A phenylalanine on one of the target's helices offers a broad, greasy ring for a binder to lean on. It belongs to the Als operon repressor from Lachnospiraceae, shown here as what may be a single domain. The binder is a 65-residue minibinder that meets it with two helices. Every structure and binding outcome below comes from a prediction model, not from experiment.

Target: MLTEIKEREKQSLTSAELNVIDWINENEEKIPDMSINEIADASFTSPATVSRAIRKCGFSGIAEMKYKISSQMNYIVEGKIVNEIFEKSITECKKTIEALDVDMILRVIRYIRFSEKIYILARGTTALIARDFEFQLQLLGYNAFVLSDSQIMRNSKKLFKENDIVMIFTLKNSTPELEMSAKFAKEVGATVITCCCIQGTSLEKYSDLSILGGRKKNNSMIEEFNVMSRLPLHIIARTLIDYLTL

Starting design: NRETLRRLLEALIRKLFFLLRELRRGGLTPEERIDILWKVIILWELIYTISAELREEEEEEEEEE

Structure prediction before any mutation:
Amino acid sequence: MLTEIKEREKQSLTSAELNVIDWINENEEKIPDMSINEIADASFTSPATVSRAIRKCGFSGIAEMKYKISSQMNYIVEGKIVNEIFEKSITECKKTIEALDVDMILRVIRYIRFSEKIYILARGTTALIARDFEFQLQLLGYNAFVLSDSQIMRNSKKLFKENDIVMIFTLKNSTPELEMSAKFAKEVGATVITCCCIQGTSLEKYSDLSILGGRKKNNSMIEEFNVMSRLPLHIIARTLIDYLTL
Amino acid sequence: NRETLRRLLEALIRKLFFLLRELRRGGLTPEERIDILWKVIILWELIYTISAELREEEEEEEEEE
């Protein structure tokens, strides 16, 4: 549409101007990065002819045409990214629900019920899951505390006691602080429970129990944005709360 | 890239408003309503996450006077 010509407008265009428009239509993806001189050279004409053709197509000039083309391309890419995010996130949630092992859930629940304190460790925006889990546990009467600060995690050995639980929420590999805290917990005899979406993390050697959330590999479009939904971890946390109430 | 994340955030917000309008119009089957509700949940979670990351970067780089 941006590069299409109405029939009556064709009557006002020279053959050189029509050739420019045809070249632009065939090469739209290149246009945002081209000067008027480059377009003229590529279409074997002059900058004046290119300018006239652009204006006869209804643009005020090359800058407006380039802006409209770029905006349309960006809109299509953004729409594709959003749809891929939906497909990825829904798949990860379904995989998480399907993979939930009731026996593992009940084992985790038993440790929670007999614990003195529950420390819930998460970094960054994963702390949102940890804080909701903390709140829900406190409503149920448990001594639950979120640790999300790296300095507190590095100095957490004095906090942990033998009958405590250290629960770690992370999407993928741990940060050094999460691994350090897991090590401290094991050293004092606290129970380490990890909730993550990737196997083979450095946390595995310190974990007494692990719950694995679903993951679908990123494709190239989502990889540029490096955006990962934390919904699998929310599902795990909600499941634990629901089972605690039974 | 902050500009890329900002552009994605805007696209997610536009999609959220579109889906909320679809829910208000009515005429949806239960299956269609459930599908839209899943997408709304995903959008809320990601919009919040991306917004929080962008706020932290802005606070580190800019000061209000």

The ring is the target's Phe86. Residues numbered up to 65 below are the binder's, and higher numbers are the target's. Each variant is compared with the working design, the best so far.

## Variant 1

One would expect Leu8Phe + Arg14Phe + Tyr48Glu + Glu53Ala to bind far more weakly than the starting design. The model cannot place it reliably, so we reason from the old contacts. Phenylalanine cannot keep Arg14's salt bridge to Glu78, and glutamate puts a charge where Tyr48 lay against greasy Leu128. The larger ring replacing Leu8 may also crowd Phe225.

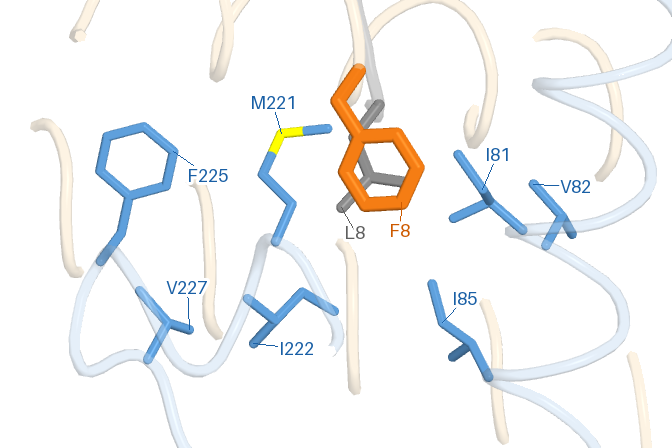
Leu8Phe near Ile81, Val82 and Phe225, with the old side chain gray, the new one orange and target residues blue. The close-ups each come from a single predicted structure, whose polar contacts are dashed; the description keeps to bonds found in a majority of the models.

## Variant 2

Here's the deal with Thr4Val + Leu43Lys + Glu45Ser + Glu53Asp: predicted binding is much worse, with no dependable pose. In the working design, Glu45 hydrogen-bonds to Ser229 and the backbone of Arg230, and serine is probably too short to reach both. Lysine also brings a charge to where Leu43 touches Phe86.

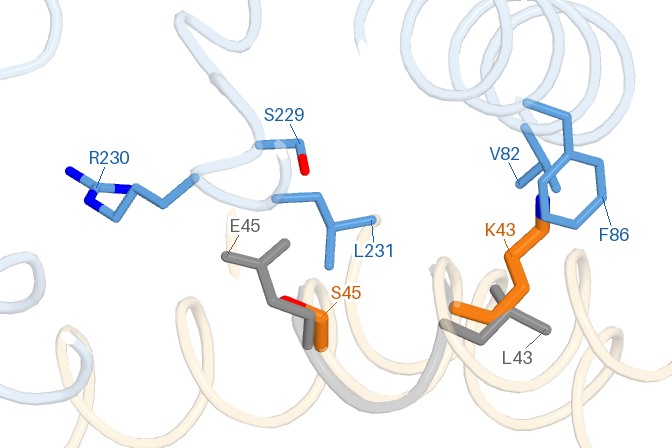
Glu45Ser and Leu43Lys, overlaid on the earlier pose, near Phe86, Ser229 and Arg230.

## Variant 3

So, Thr4Met + Leu12Tyr + Trp38Ala + Glu45Phe versus the working design: the variant is predicted to bind far more weakly. Its placement is uncertain. Phenylalanine has no oxygens to take over Glu45's hydrogen bonds, and alanine removes the large ring that Trp38 rests on Cys93. Either loss could matter.

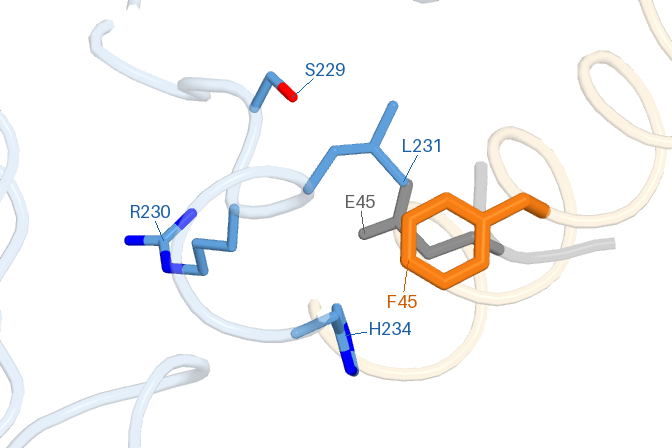
Glu45Phe beside Ser229, Arg230, Leu231 and His234.

## Variant 4

Think of Arg7Tyr + Lys15Ala + Glu22Arg as a large downgrade to predicted binding. No trustworthy complex emerges. Arg7 had a hydrogen bond to Asn74 and a salt bridge to Glu78, while Lys15 lay across Val82 and Phe86. Lysine's long hydrocarbon stem can cover greasy surface that alanine cannot. Glu22 had no lasting contact to lose.

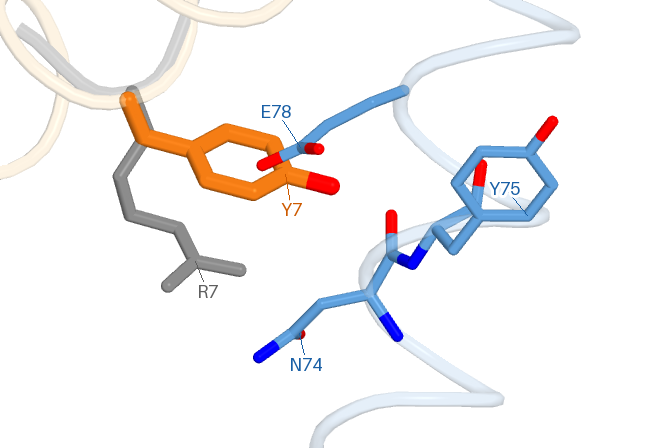
Arg7Tyr, overlaid on the earlier pose, near Asn74, Tyr75 and Glu78.

## Variant 5

One would expect Leu8Phe + Leu19Phe + Leu43Ile + Glu53Trp to bind much more weakly, and its pose is unresolved. All four newcomers are hydrophobic, so added grease is evidently not enough. Leu8 on Phe225 and Leu43 on Phe86 may need their particular shapes, whereas Leu19 and Glu53 only grazed the target.

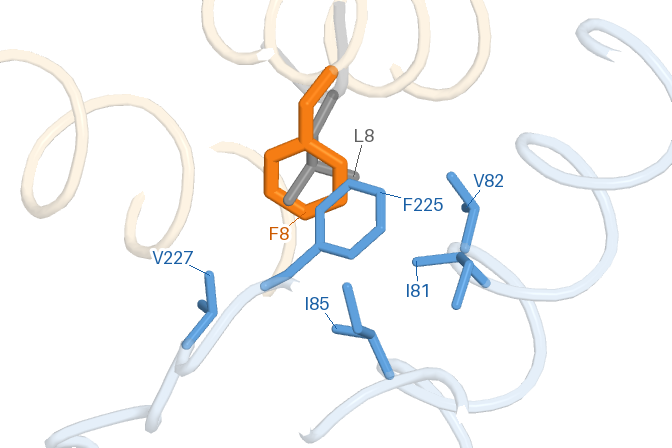
Leu8Phe, overlaid on the earlier pose, near Ile81, Ile85 and Phe225.

## Variant 6

With Ala11Tyr + Lys39Phe + Glu45His, the story is far worse predicted binding. The model finds no convincing arrangement. Ala11 sits against Glu78, perhaps too closely for a ring, and Lys39 trades its flexible contact with Phe86 for rigid bulk. Histidine can hydrogen-bond, but lacks the shape and charge Glu45 presents to the Ser229 loop.

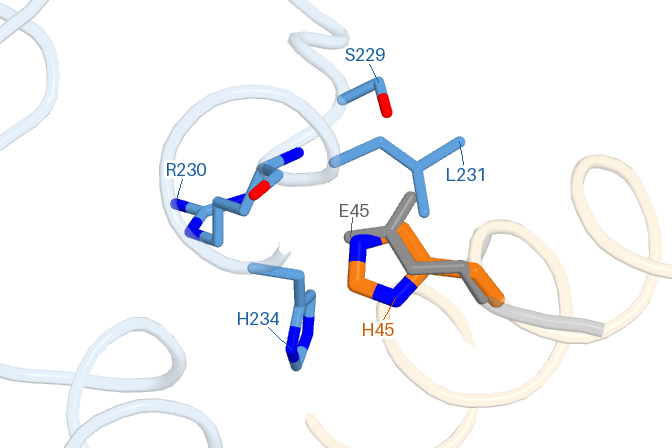
Glu45His, overlaid on the earlier pose, beside Ser229, Arg230 and Leu231.

## Variant 7

Set Arg7Tyr + Leu12Tyr + Lys39Leu against the working design, and the variant is predicted to be far weaker. It has no reliable pose. Tyrosine may be too large for Leu12's place against Val82, and Arg7's charge pairing with Glu78 is again removed. Lys39's contact with Phe86 changes too, so no single swap takes the blame.

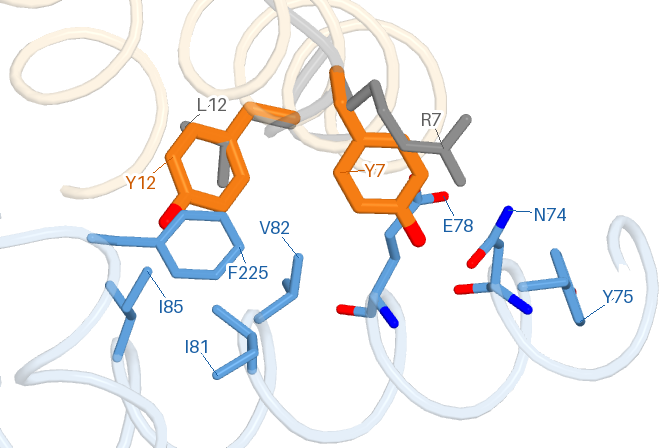
Leu12Tyr and Arg7Tyr, overlaid on the earlier pose, near Glu78, Val82 and Ile85.

## Variant 8

Think of Arg7Gln + Leu8Lys + Leu46Asp + Glu53Gln as a steep drop in predicted binding. The docking is uncertain, but two leucines that touch the target become charged: Leu8 at Phe225 and Leu46 at Ser229. Burying a charge without a partner costs favorable contact with water, a plausible cause here.

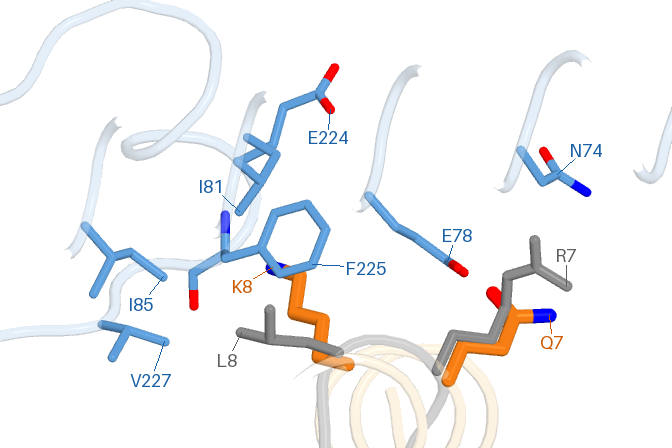
Leu8Lys and Arg7Gln, overlaid on the earlier pose, near Glu78, Ile81 and Phe225.

## Variant 9

One would expect Ala11Leu + Lys39Met + Ile50Leu to bind more weakly, a clear loss though a smaller one than those so far. The pose is still doubtful. Leucine may crowd Glu78 where Ala11 fit, while the other swaps reshape contacts with Phe86 and Val227. The old contacts do not single out a cause.

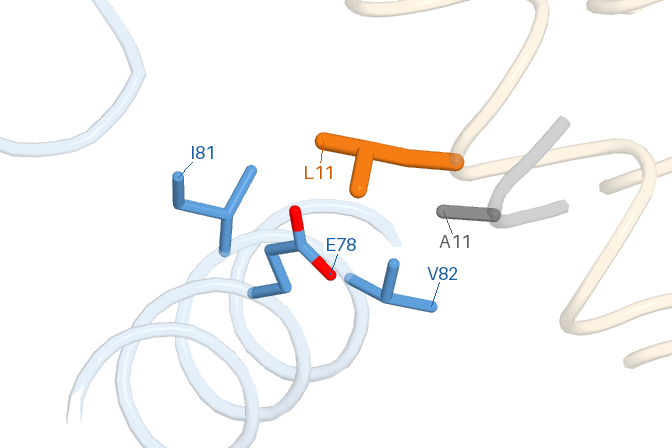
Ala11Leu near Glu78, Ile81 and Val82.

## Variant 10

Here's the deal with Thr4Tyr + Trp38Val + Thr49Arg + Glu53Ser: it is modelled to bind much worse, without settling into a pose. Small Thr49 nestles against Thr125, where arginine may not fit and would bring positive charge near Arg230. Valine also offers Cys93 much less surface than Trp38 does.

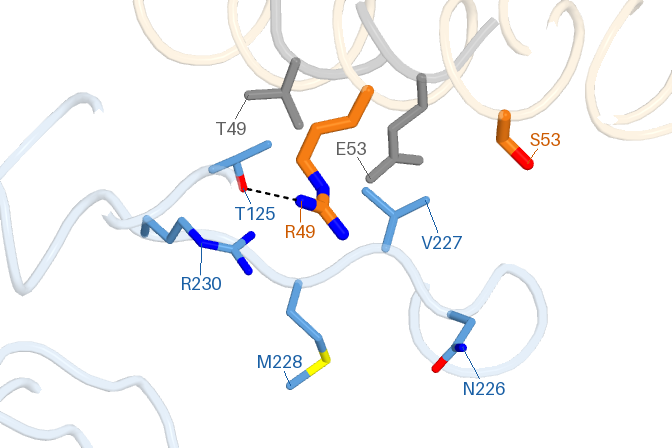
Thr49Arg and Glu53Ser near Thr125, Val227 and Arg230.

## Variant 11

So, Thr4Pro + Leu46Tyr + Thr49Asn versus the working design: the variant is predicted to bind far more tightly. Leu46 met only Ser229. Tyr46 also reaches Ile85, Ile222 and Met228, and hydrogen-bonds to the backbone of Ser229. Where Thr49 simply touched Thr125, Asn49 hydrogen-bonds to it and to the backbones of Val227 and Met228. Loop backbone often has polar groups free, which probably suits both newcomers, though their shares cannot be separated.

On the first helix, Pro4 meets Met221 instead of Phe225, and Leu8 shifts to Ile81 and Met221. Arg7 loses Asn74 and Ala11 eases off Glu78, while on the second helix Trp44 gains Leu128. All three swaps enter the working design.

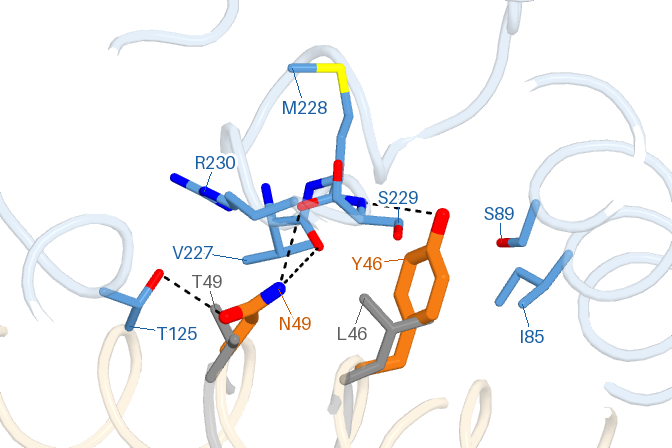
Leu46Tyr and Thr49Asn near Ile85, Thr125, Val227, Met228 and Ser229.

## Variant 12

Think of Arg14Leu + Lys39Tyr + Glu45Lys as a major downgrade to predicted binding, with no credible pose. Glu45 by now accepts hydrogen bonds from Ser229 and the backbones of Arg230 and Leu231. Lysine is a donor with the opposite charge, an unlikely substitute. Arg14's contact with Tyr75 and Lys39's with Phe86 are altered as well.

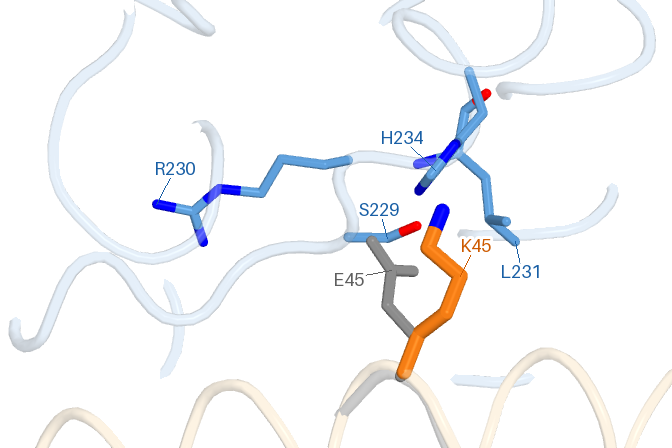
Glu45Lys, overlaid on the earlier pose, beside Ser229, Arg230 and Leu231.

## Variant 13

One would expect Arg7Leu + Leu8Ser + Leu43Trp + Asn49Lys to bind far more weakly. Its position is unclear. Asn49's compact amide both donates and accepts hydrogen bonds, which long, charged lysine cannot mimic. Serine gives up Leu8's greasy bulk, tryptophan may crowd Phe86, and leucine cannot pair with Glu78.

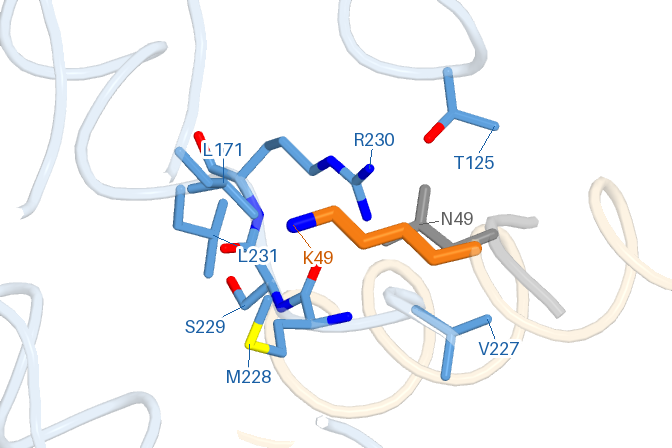
Asn49Lys, overlaid on the earlier pose, near Thr125, Val227 and Met228.

## Variant 14

For Asn1Tyr + Arg7Asp + Leu43Met + Asn49Thr, the verdict is much worse predicted binding and no firm placement. Threonine returns to position 49, where it previously made none of asparagine's hydrogen bonds. This is no clean test of that reversal, since aspartate at position 7 may also repel Glu78, and two other residues change.

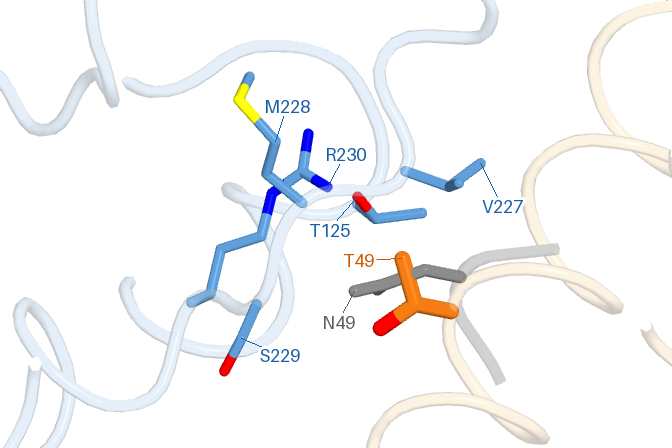
Asn49Thr near Thr125, Val227 and Met228.

## Variant 15

Compare Ala11Val + Arg14Lys + Ile34Ala + Glu45Asp with the working design: the variant is predicted to bind more tightly. Val11 rests on Glu78, which alanine only brushed. Asp45 keeps the carboxylate on a shorter arm and holds the hydrogen bonds to Ser229 and the Arg230 backbone, though not to Leu231. Lys14 lets go of Tyr75, and position 34 has no steady contact before or after.

Pro4 and Leu8 move from Met221 to Phe225, and Leu12 gains Ile85. Arg7's salt bridge disappears, so it seems dispensable. A better-seated first helix may explain the gain, but no swap is isolated. All four are kept.

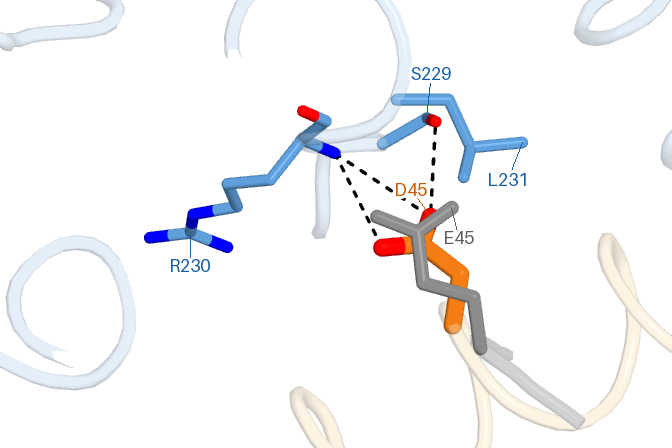
Glu45Asp beside Ser229, Arg230 and Leu231.

## What the target wants

The best design carries the swaps of variants 11 and 15. It has a confidently modelled interface and far better predicted binding than the start.

Final design: NREPLRRLLEVLIKKLFFLLRELRRGGLTPEERADILWKVIILWDYIYNISAELREEEEEEEEEE

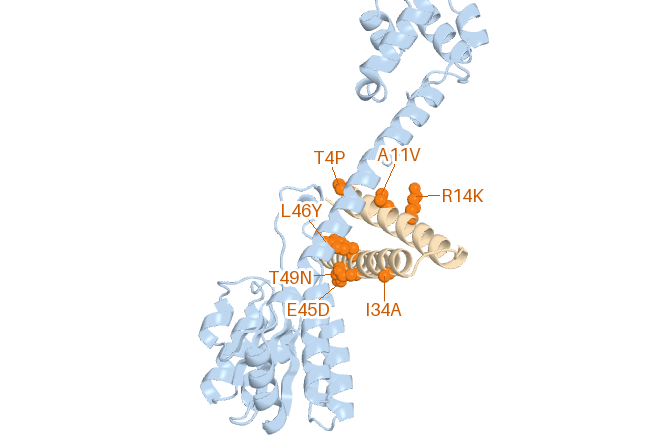
The final complex, with the target pale blue, the binder pale orange and side chains changed from the start as orange spheres.

The predictions favor a carboxylate at binder position 45, facing Ser229 and the Arg230 backbone. Beside it they favor Tyr46, spanning Ile85 and Ser229, and Asn49, which in the final model hydrogen-bonds to Thr125 and touches Arg230.

Around this polar center, they favor keeping hydrocarbon cover. Lys15, Lys39, Ile42 and Leu43 surround the target's Phe86. Pro4, Leu5 and Leu8 meet Phe225, and Leu12 meets Ile85. Trp38 covers Cys93, Trp44 and Tyr48 cover Leu128, and Ile41 and Ile50 touch Leu231 and Val227 respectively. Position 11 appears to suit a small side chain such as valine.

They disfavor losing the acid at 45, long positive side chains at 49, charges at 8, 43 or 46, rings at 8, 11 or 12, and shrinking Trp38. Since every variant combines several swaps, these preferences remain inferences.